# Side-chain swaps in a minibinder against a Gordonia thioesterase

The target was a thioesterase from Gordonia: MSPSGATTVSLQLRWGDMDVNKHVNNVQFARLFEESRVRTFAEWFEGKSVVLPILVARQVIEFRAVLEYSFDPVTITTGVSRIGRTSYTLTAVLADPSGLVCAVAETTLVAIDPSTSRPRPISDDGRAILESHRIEPQPMHTN

The starting minibinder was: SEEAERFREALKKYLNEGKLEFYYYEMRDYAQEKMDEAKQAGDEKAYKHYKEIYDTSVEDIKELEQ

The two are predicted to dock like this:
Amino acid sequence: MSPSGATTVSLQLRWGDMDVNKHVNNVQFARLFEESRVRTFAEWFEGKSVVLPILVARQVIEFRAVLEYSFDPVTITTGVSRIGRTSYTLTAVLADPSGLVCAVAETTLVAIDPSTSRPRPISDDGRAILESHRIEPQPMHTN
Amino acid sequence: SEEAERFREALKKYLNEGKLEFYYYEMRDYAQEKMDEAKQAGDEKAYKHYKEIYDTSVEDIKELEQ
Repeated sequence: MSPSGATTVSLQLRWGDMDVNKHVNNVQFARLFEESRVRTFAEWFEGKSVVLPILVARQVIEFRAVLEYSFDPVTITTGVSRIGRTSYTLTAVLADPSGLVCAVAETTLVAIDPSTSRPRPISDDGRAILESHRIEPQPMHTN
Repeated sequence: SEEAERFREALKKYLNEGKLEFYYYEMRDYAQEKMDEAKQAGDEKAYKHYKEIYDTSVEDIKELEQ
């Protein structure tokens, strides 16, 4: 086992994602996080279906800064912050080309049995790969 | 660029360690340094750019204290 931790992917912004002020629309952050997850999983699993299909059970997105249009790509850095029996949580951080954090997402996914469409245990192979990309959970900030 | 790679590596490191707040401290300090350089050079565009980064990082740090 060789832990790799979080993985960073780069995404090109689309002009159509902008509002009239050339700022990324809040709805488009969810699209960016979804695209980053697809690319991250392609890298982690190299086309293997060991964790698919899945259901997104919950997503929380915190908006931290305005994201302006740029020809330079944004980055999304993703790690596995929790792994349960049938579910796991990804923490993903979106940064603009300057490195400014614009949004943070927590996304909980459930492994699905394709024959029944119900939750199933994460396979041993899928769990091993997810564990290799595990990160320490971020502290909950409660006041 | 080398700066972009540095910050990508720093973000990855702090996220791995569950210490994302330390990334905000590092960004604040860097933005301050760049603001000082821009002021010395009379580069108003760079100054405004890094001031926005500085102010955002400070706000993120303040939220940690609440």

The structures and binding effects described here, however plausible, were predicted rather than measured.

## Helix 3 and the target's R64

The first variant, D60Q in binder helix 3, was predicted to improve binding. The aspartate had formed a salt bridge with the target's R64. The longer, neutral glutamine instead hydrogen-bonded to the target backbone at R64 and V101, while the binder's Y24 gained a hydrogen bond to R64. These bonds apparently outweighed the lost charge pair. The variant became the template, the best design so far and the basis for further swaps.

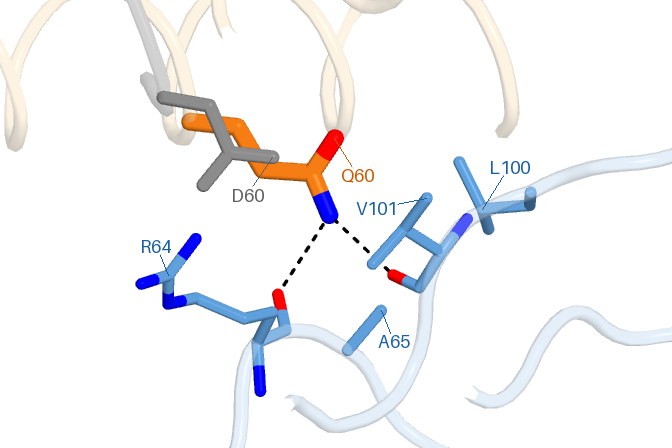
D60Q beside target R64, A65, L100 and V101, with the old side chain gray, the new one orange and target residues blue. Throughout, dashed lines are the polar contacts of just the one model drawn; the text follows the consensus of the predictions, so the two can differ.

## Helices 1 and 2 and the loop between them

Combining Y14M and N16H in helix 1 with M27R in helix 2 was predicted to impair binding severely. In the template, Y14 grazed target Q138, N16 hydrogen-bonded to the target backbone at A6 and E136, and M27 rested against target G99. The variant could not be placed reliably on the target, and no single swap could be blamed.

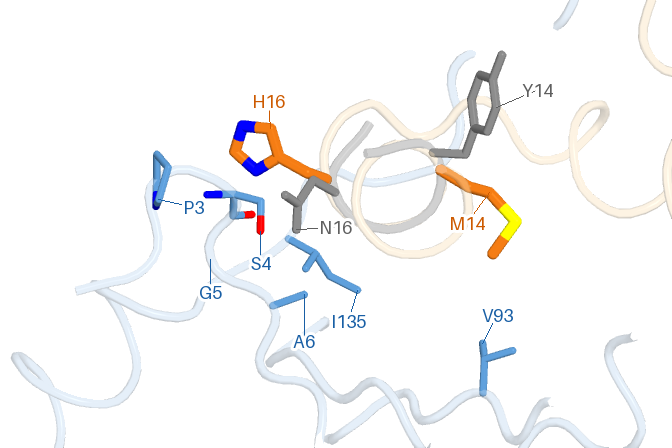
N16H and Y14M near target S4, G5, A6, V93 and I135.

G18L, in the binder's loop, also greatly impaired predicted binding. The glycine had only brushed target residues E136 to P139, and no dependable complex emerged with leucine. Glycine permits backbone angles that other residues resist, so leucine may have strained the turn or crowded the target.

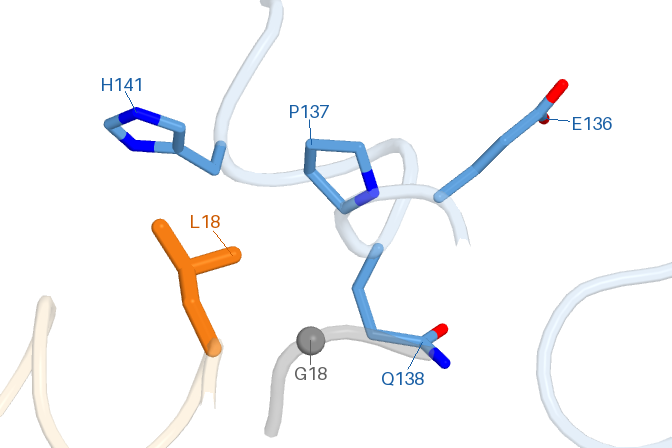
G18L alongside target E136, P137, Q138 and H141.

Together, F7M and N16E in helix 1 and M27L in helix 2 were predicted to improve binding. E16 kept the asparagine's bonds to target A6 and E136, added hydrogen bonds to S4 and the G5 backbone, and lay against A6 and I135. Glutamate's extra length plausibly helped it reach the hydrogen-bond donors of this target loop. L27 touched target L100 as well as G99, while position 7 made no lasting contact before or after.

Elsewhere, binder K12 and L20 gained packing against target T77 and V93, respectively, and binder H49 bonded to target S98. Binder Y23 and Y24 lost some packing, and Q60 lost its bond to the target's R64 backbone. No swap could be credited alone, and all three joined D60Q in the new template.

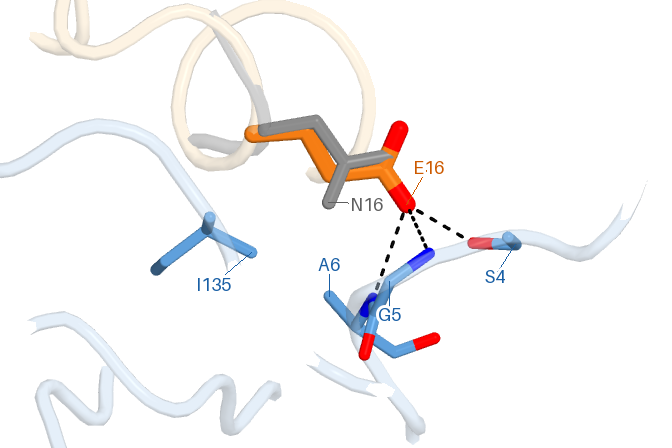
N16E with target S4, G5, A6 and I135.

The loop swap K19V was predicted to impair binding sharply. K19 had hydrogen-bonded to target Q138 through its backbone, which valine could in principle also do, yet the variant found no convincing position on the target. The side chain at this site may influence the shape of the loop.

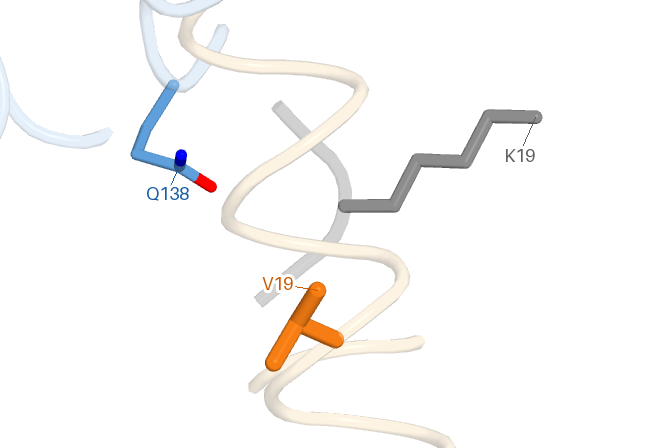
K19V near target Q138, with the variant laid onto the template's pose.

Modelled binding was heavily impaired by the combination of L15V in helix 1 with Y24F and Y30G in helix 2. The shorter V15 still met target T77, V93 and Q138 but no longer reached I135. F24, lacking the hydroxyl, traded the hydrogen bond to target R64 for packing against V101, and G30 gave up a faint contact with target S98. The backbone bond from binder K19 to target Q138 also disappeared. Any of these losses could have contributed.

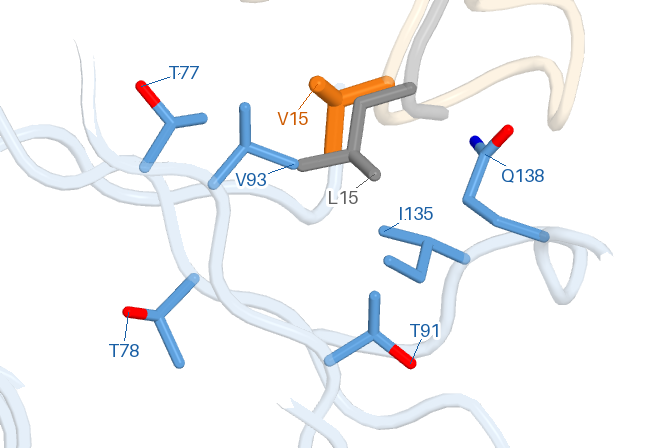
L15V among target T77, V93, I135 and Q138.

Y30T alone, in helix 2, was predicted to impair binding greatly. The tyrosine's light touch on target S98 vanished, as did K19's bond to target Q138, although binder Y24 regained packing against target V101. So slight a direct contact hardly explained the result. Threonine, like glycine before it, suits helices poorly and may have unsettled the binder's fold.

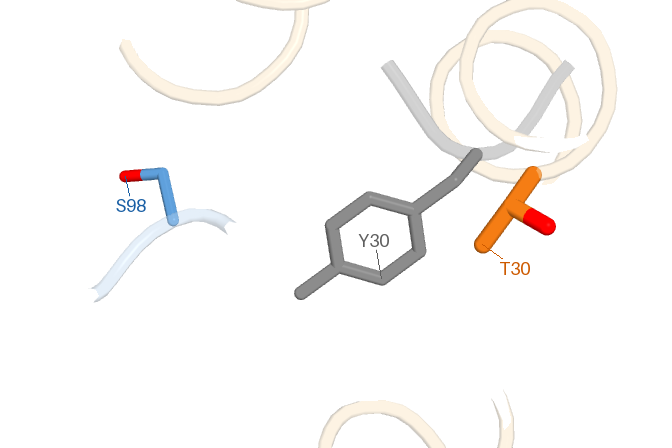
Y30T next to target S98.

At the start of helix 2, L20Y strongly impaired computed binding. Leucine had nestled against target V93 while its backbone bonded to Q138. No trustworthy arrangement was found with tyrosine, whose rigid ring was perhaps too large for that space.

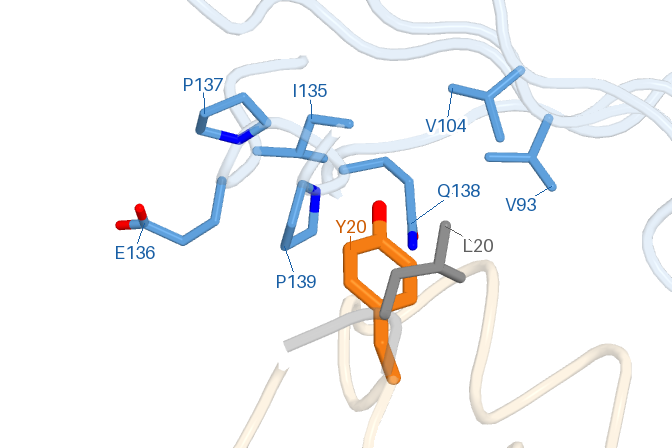
L20Y amid target V93, V104, I135 and Q138.

A variant carrying K19H, L20F and E21Q, where the loop enters helix 2, was likewise predicted to impair binding severely. K19 and L20 had both held target Q138 through their backbones, whereas E21 had no regular target partner. The variant's placement was uncertain. This fitted the idea that an aromatic ring crowds position 20, though the accompanying swaps could also have been responsible.

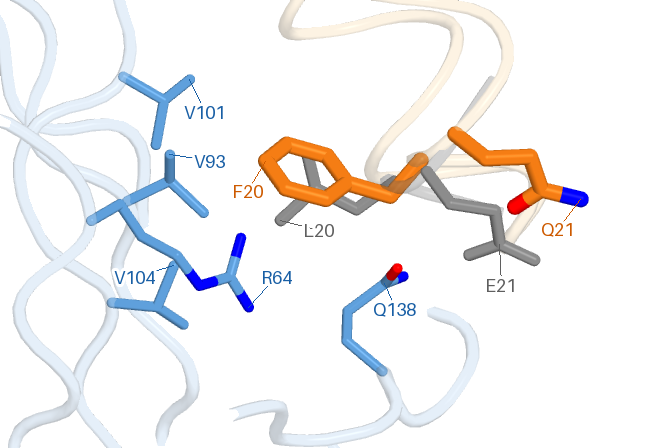
L20F and E21Q near target R64, V93, V101, V104 and Q138.

With Y24I in helix 2, predicted binding was again greatly impaired. Isoleucine could not replace the tyrosine's hydrogen bond to target R64 and found no steady contact of its own. The binder shifted, and its K19 let go of target Q138. Like the variant containing Y24F, this one suggested a role for the tyrosine hydroxyl.

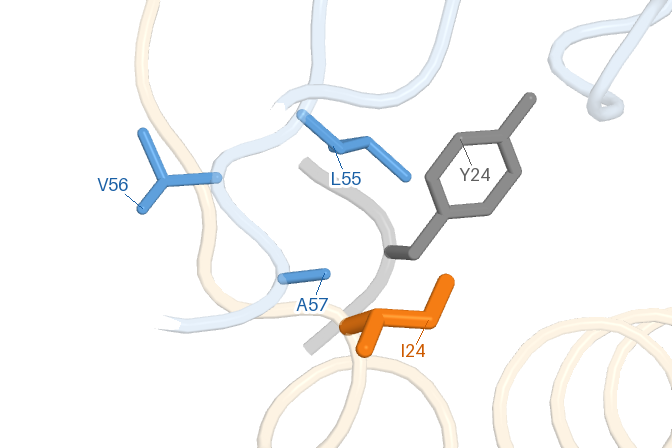
Y24I with target L55, V56 and A57, the template laid onto the variant's pose.

## Contacts around the target's S98 and Q138

G18L in the loop, Y24L in helix 2 and I53Y in helix 3 were together expected to impair binding drastically. In the template, G18 skimmed the target's E136 to P139, Y24 bonded to target R64, and I53 leaned on target L100. No reliable complex was obtained. Because G18L had been so damaging alone, the variant revealed little about position 53.

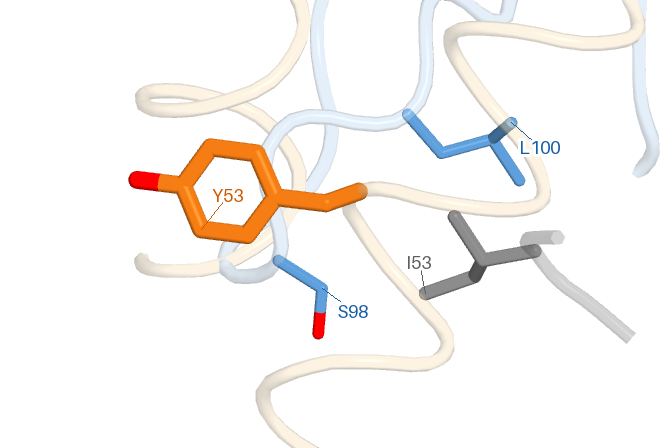
I53Y beside target S98 and L100, with the variant laid onto the template's pose.

The swaps E16D in helix 1, K19Q in the loop and H49Q in helix 3 impaired modelled binding by a wide margin. The original residues had hydrogen-bonded to the target at S4 to A6, Q138 and S98, respectively. Aspartate keeps glutamate's charge but has less reach, which may have mattered, although without a credible bound structure the cause stayed open.

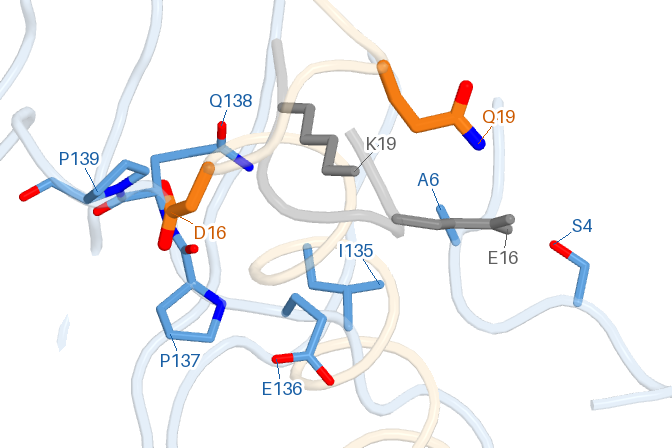
E16D and K19Q near target S4, A6, I135, E136 and Q138, with the variant laid onto the template's pose.

E17H, at the end of helix 1, was predicted to impair binding substantially. The glutamate had made only glancing contact with target E136. Histidine made no consistent contact, and the binder sat differently on the target. The local contacts did not explain so large an effect.

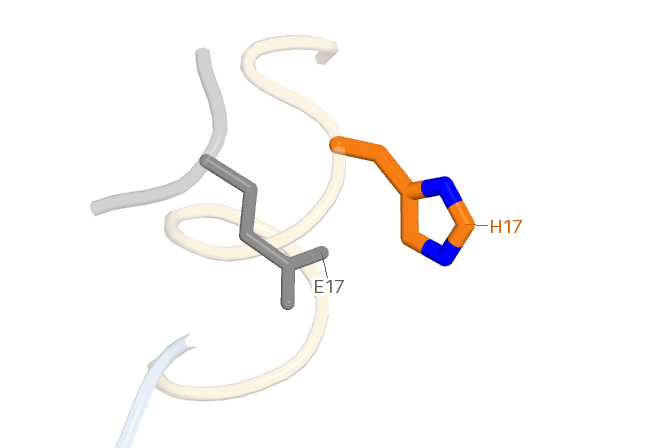
E17H with the template laid onto the variant's pose and no target residue near enough to draw.

In helix 3, Y50T severely impaired computed binding. The tyrosine had lain against target S98, which the smaller threonine no longer touched steadily. Binder K19 also lost its bond to target Q138, suggesting that the ring helped seat the binder as a whole.

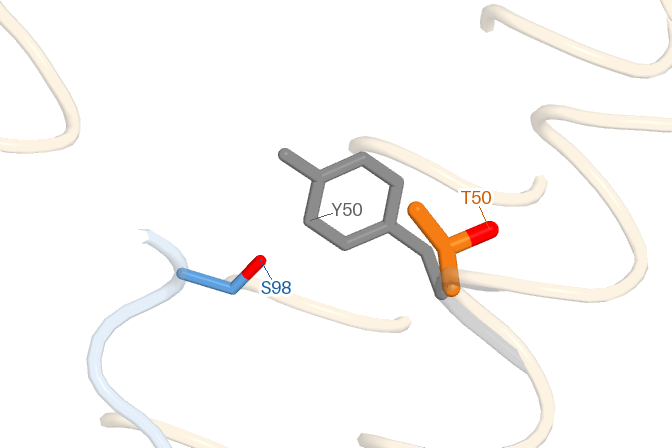
Y50T beside target S98.

## Helix 1 against the target's strands

L15E in helix 1, joined by E21A and Y24F in helix 2, was predicted to impair binding greatly. L15 had covered target T77, V93 and I135, Y24 had bonded to target R64, and E21 had lacked a steady contact. The variant had no well-defined binding position. Burying a charge on a largely nonpolar patch was a likely cost, but it could not be separated from the other swaps.

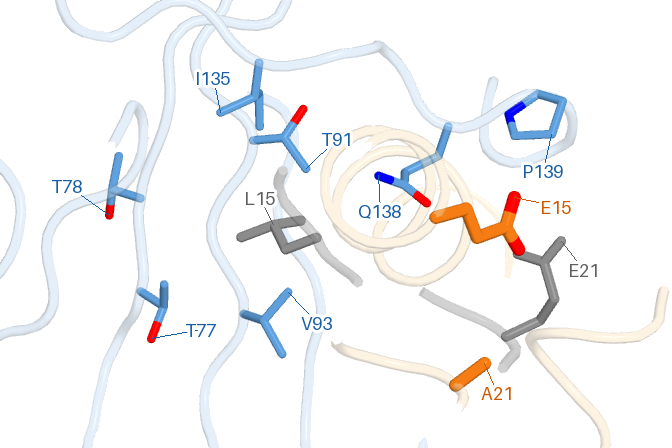
L15E and E21A near target T77, V93, I135 and Q138, with the variant laid onto the template's pose.

The single swap L15F was predicted to impair binding. The ring kept leucine's packing partners and also reached target A6, T78, T91 and A92. However, binder positions 15 and 19 lost their backbone bonds to target Q138, L11 came off target V93, and K12 came off target T77. The extra bulk seemed to gain local contact at its neighbours' expense.

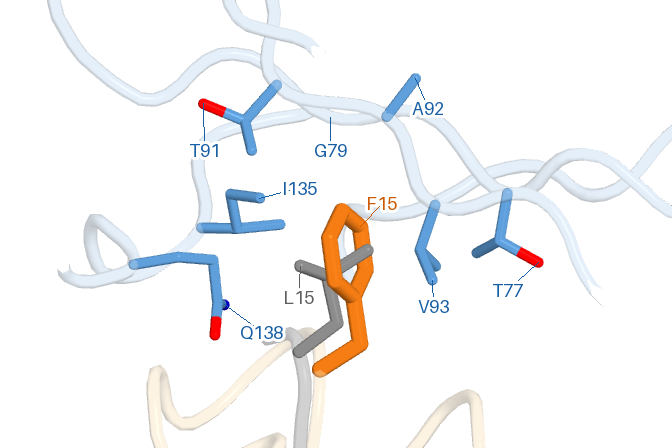
L15F among target T77, T91, A92, V93, I135 and Q138.

## The whole interface

The best design carried F7M, N16E, M27L and D60Q, which together were predicted to improve binding greatly over the start: SEEAERMREALKKYLEEGKLEFYYYELRDYAQEKMDEAKQAGDEKAYKHYKEIYDTSVEQIKELEQ

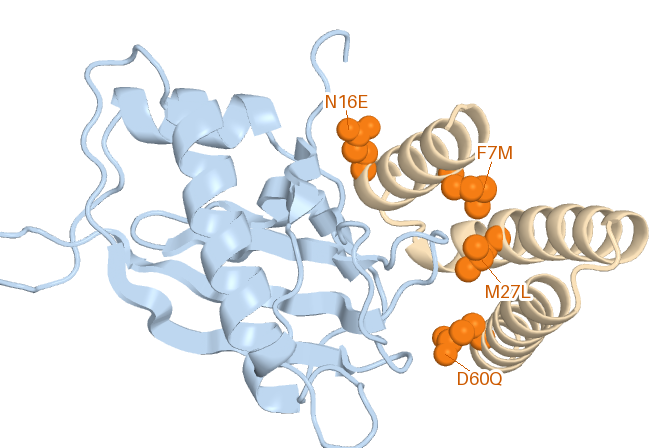
The final complex, with the target pale blue, the binder pale orange and the side chains from F7M, N16E, M27L and D60Q as orange spheres.

The predictions favored medium-sized nonpolar side chains at the centre of the interface: binder L11, L15 and L20 around target V93, and L27 and I53 against target L100. Around them, they favored glutamate at binder position 16 to reach target S4 to A6, although E16 and L27 were only introduced together. Binder tyrosines served at 23 against target G99 and V101, at 24 for the hydrogen bond to R64, and at 50 against S98. Glutamine was preferred to aspartate at 60, though it made no steady contact in the final complex.

The predictions also favored preserving the backbone bonds from binder positions 15, 19 and 20 to target Q138, and keeping binder E17, G18, K19 and Y30 despite their sparse contacts. They argued against aromatic bulk at 15 or 20, replacing the loop glycine with leucine, and trading the tyrosines at 24, 30 or 50 for smaller side chains.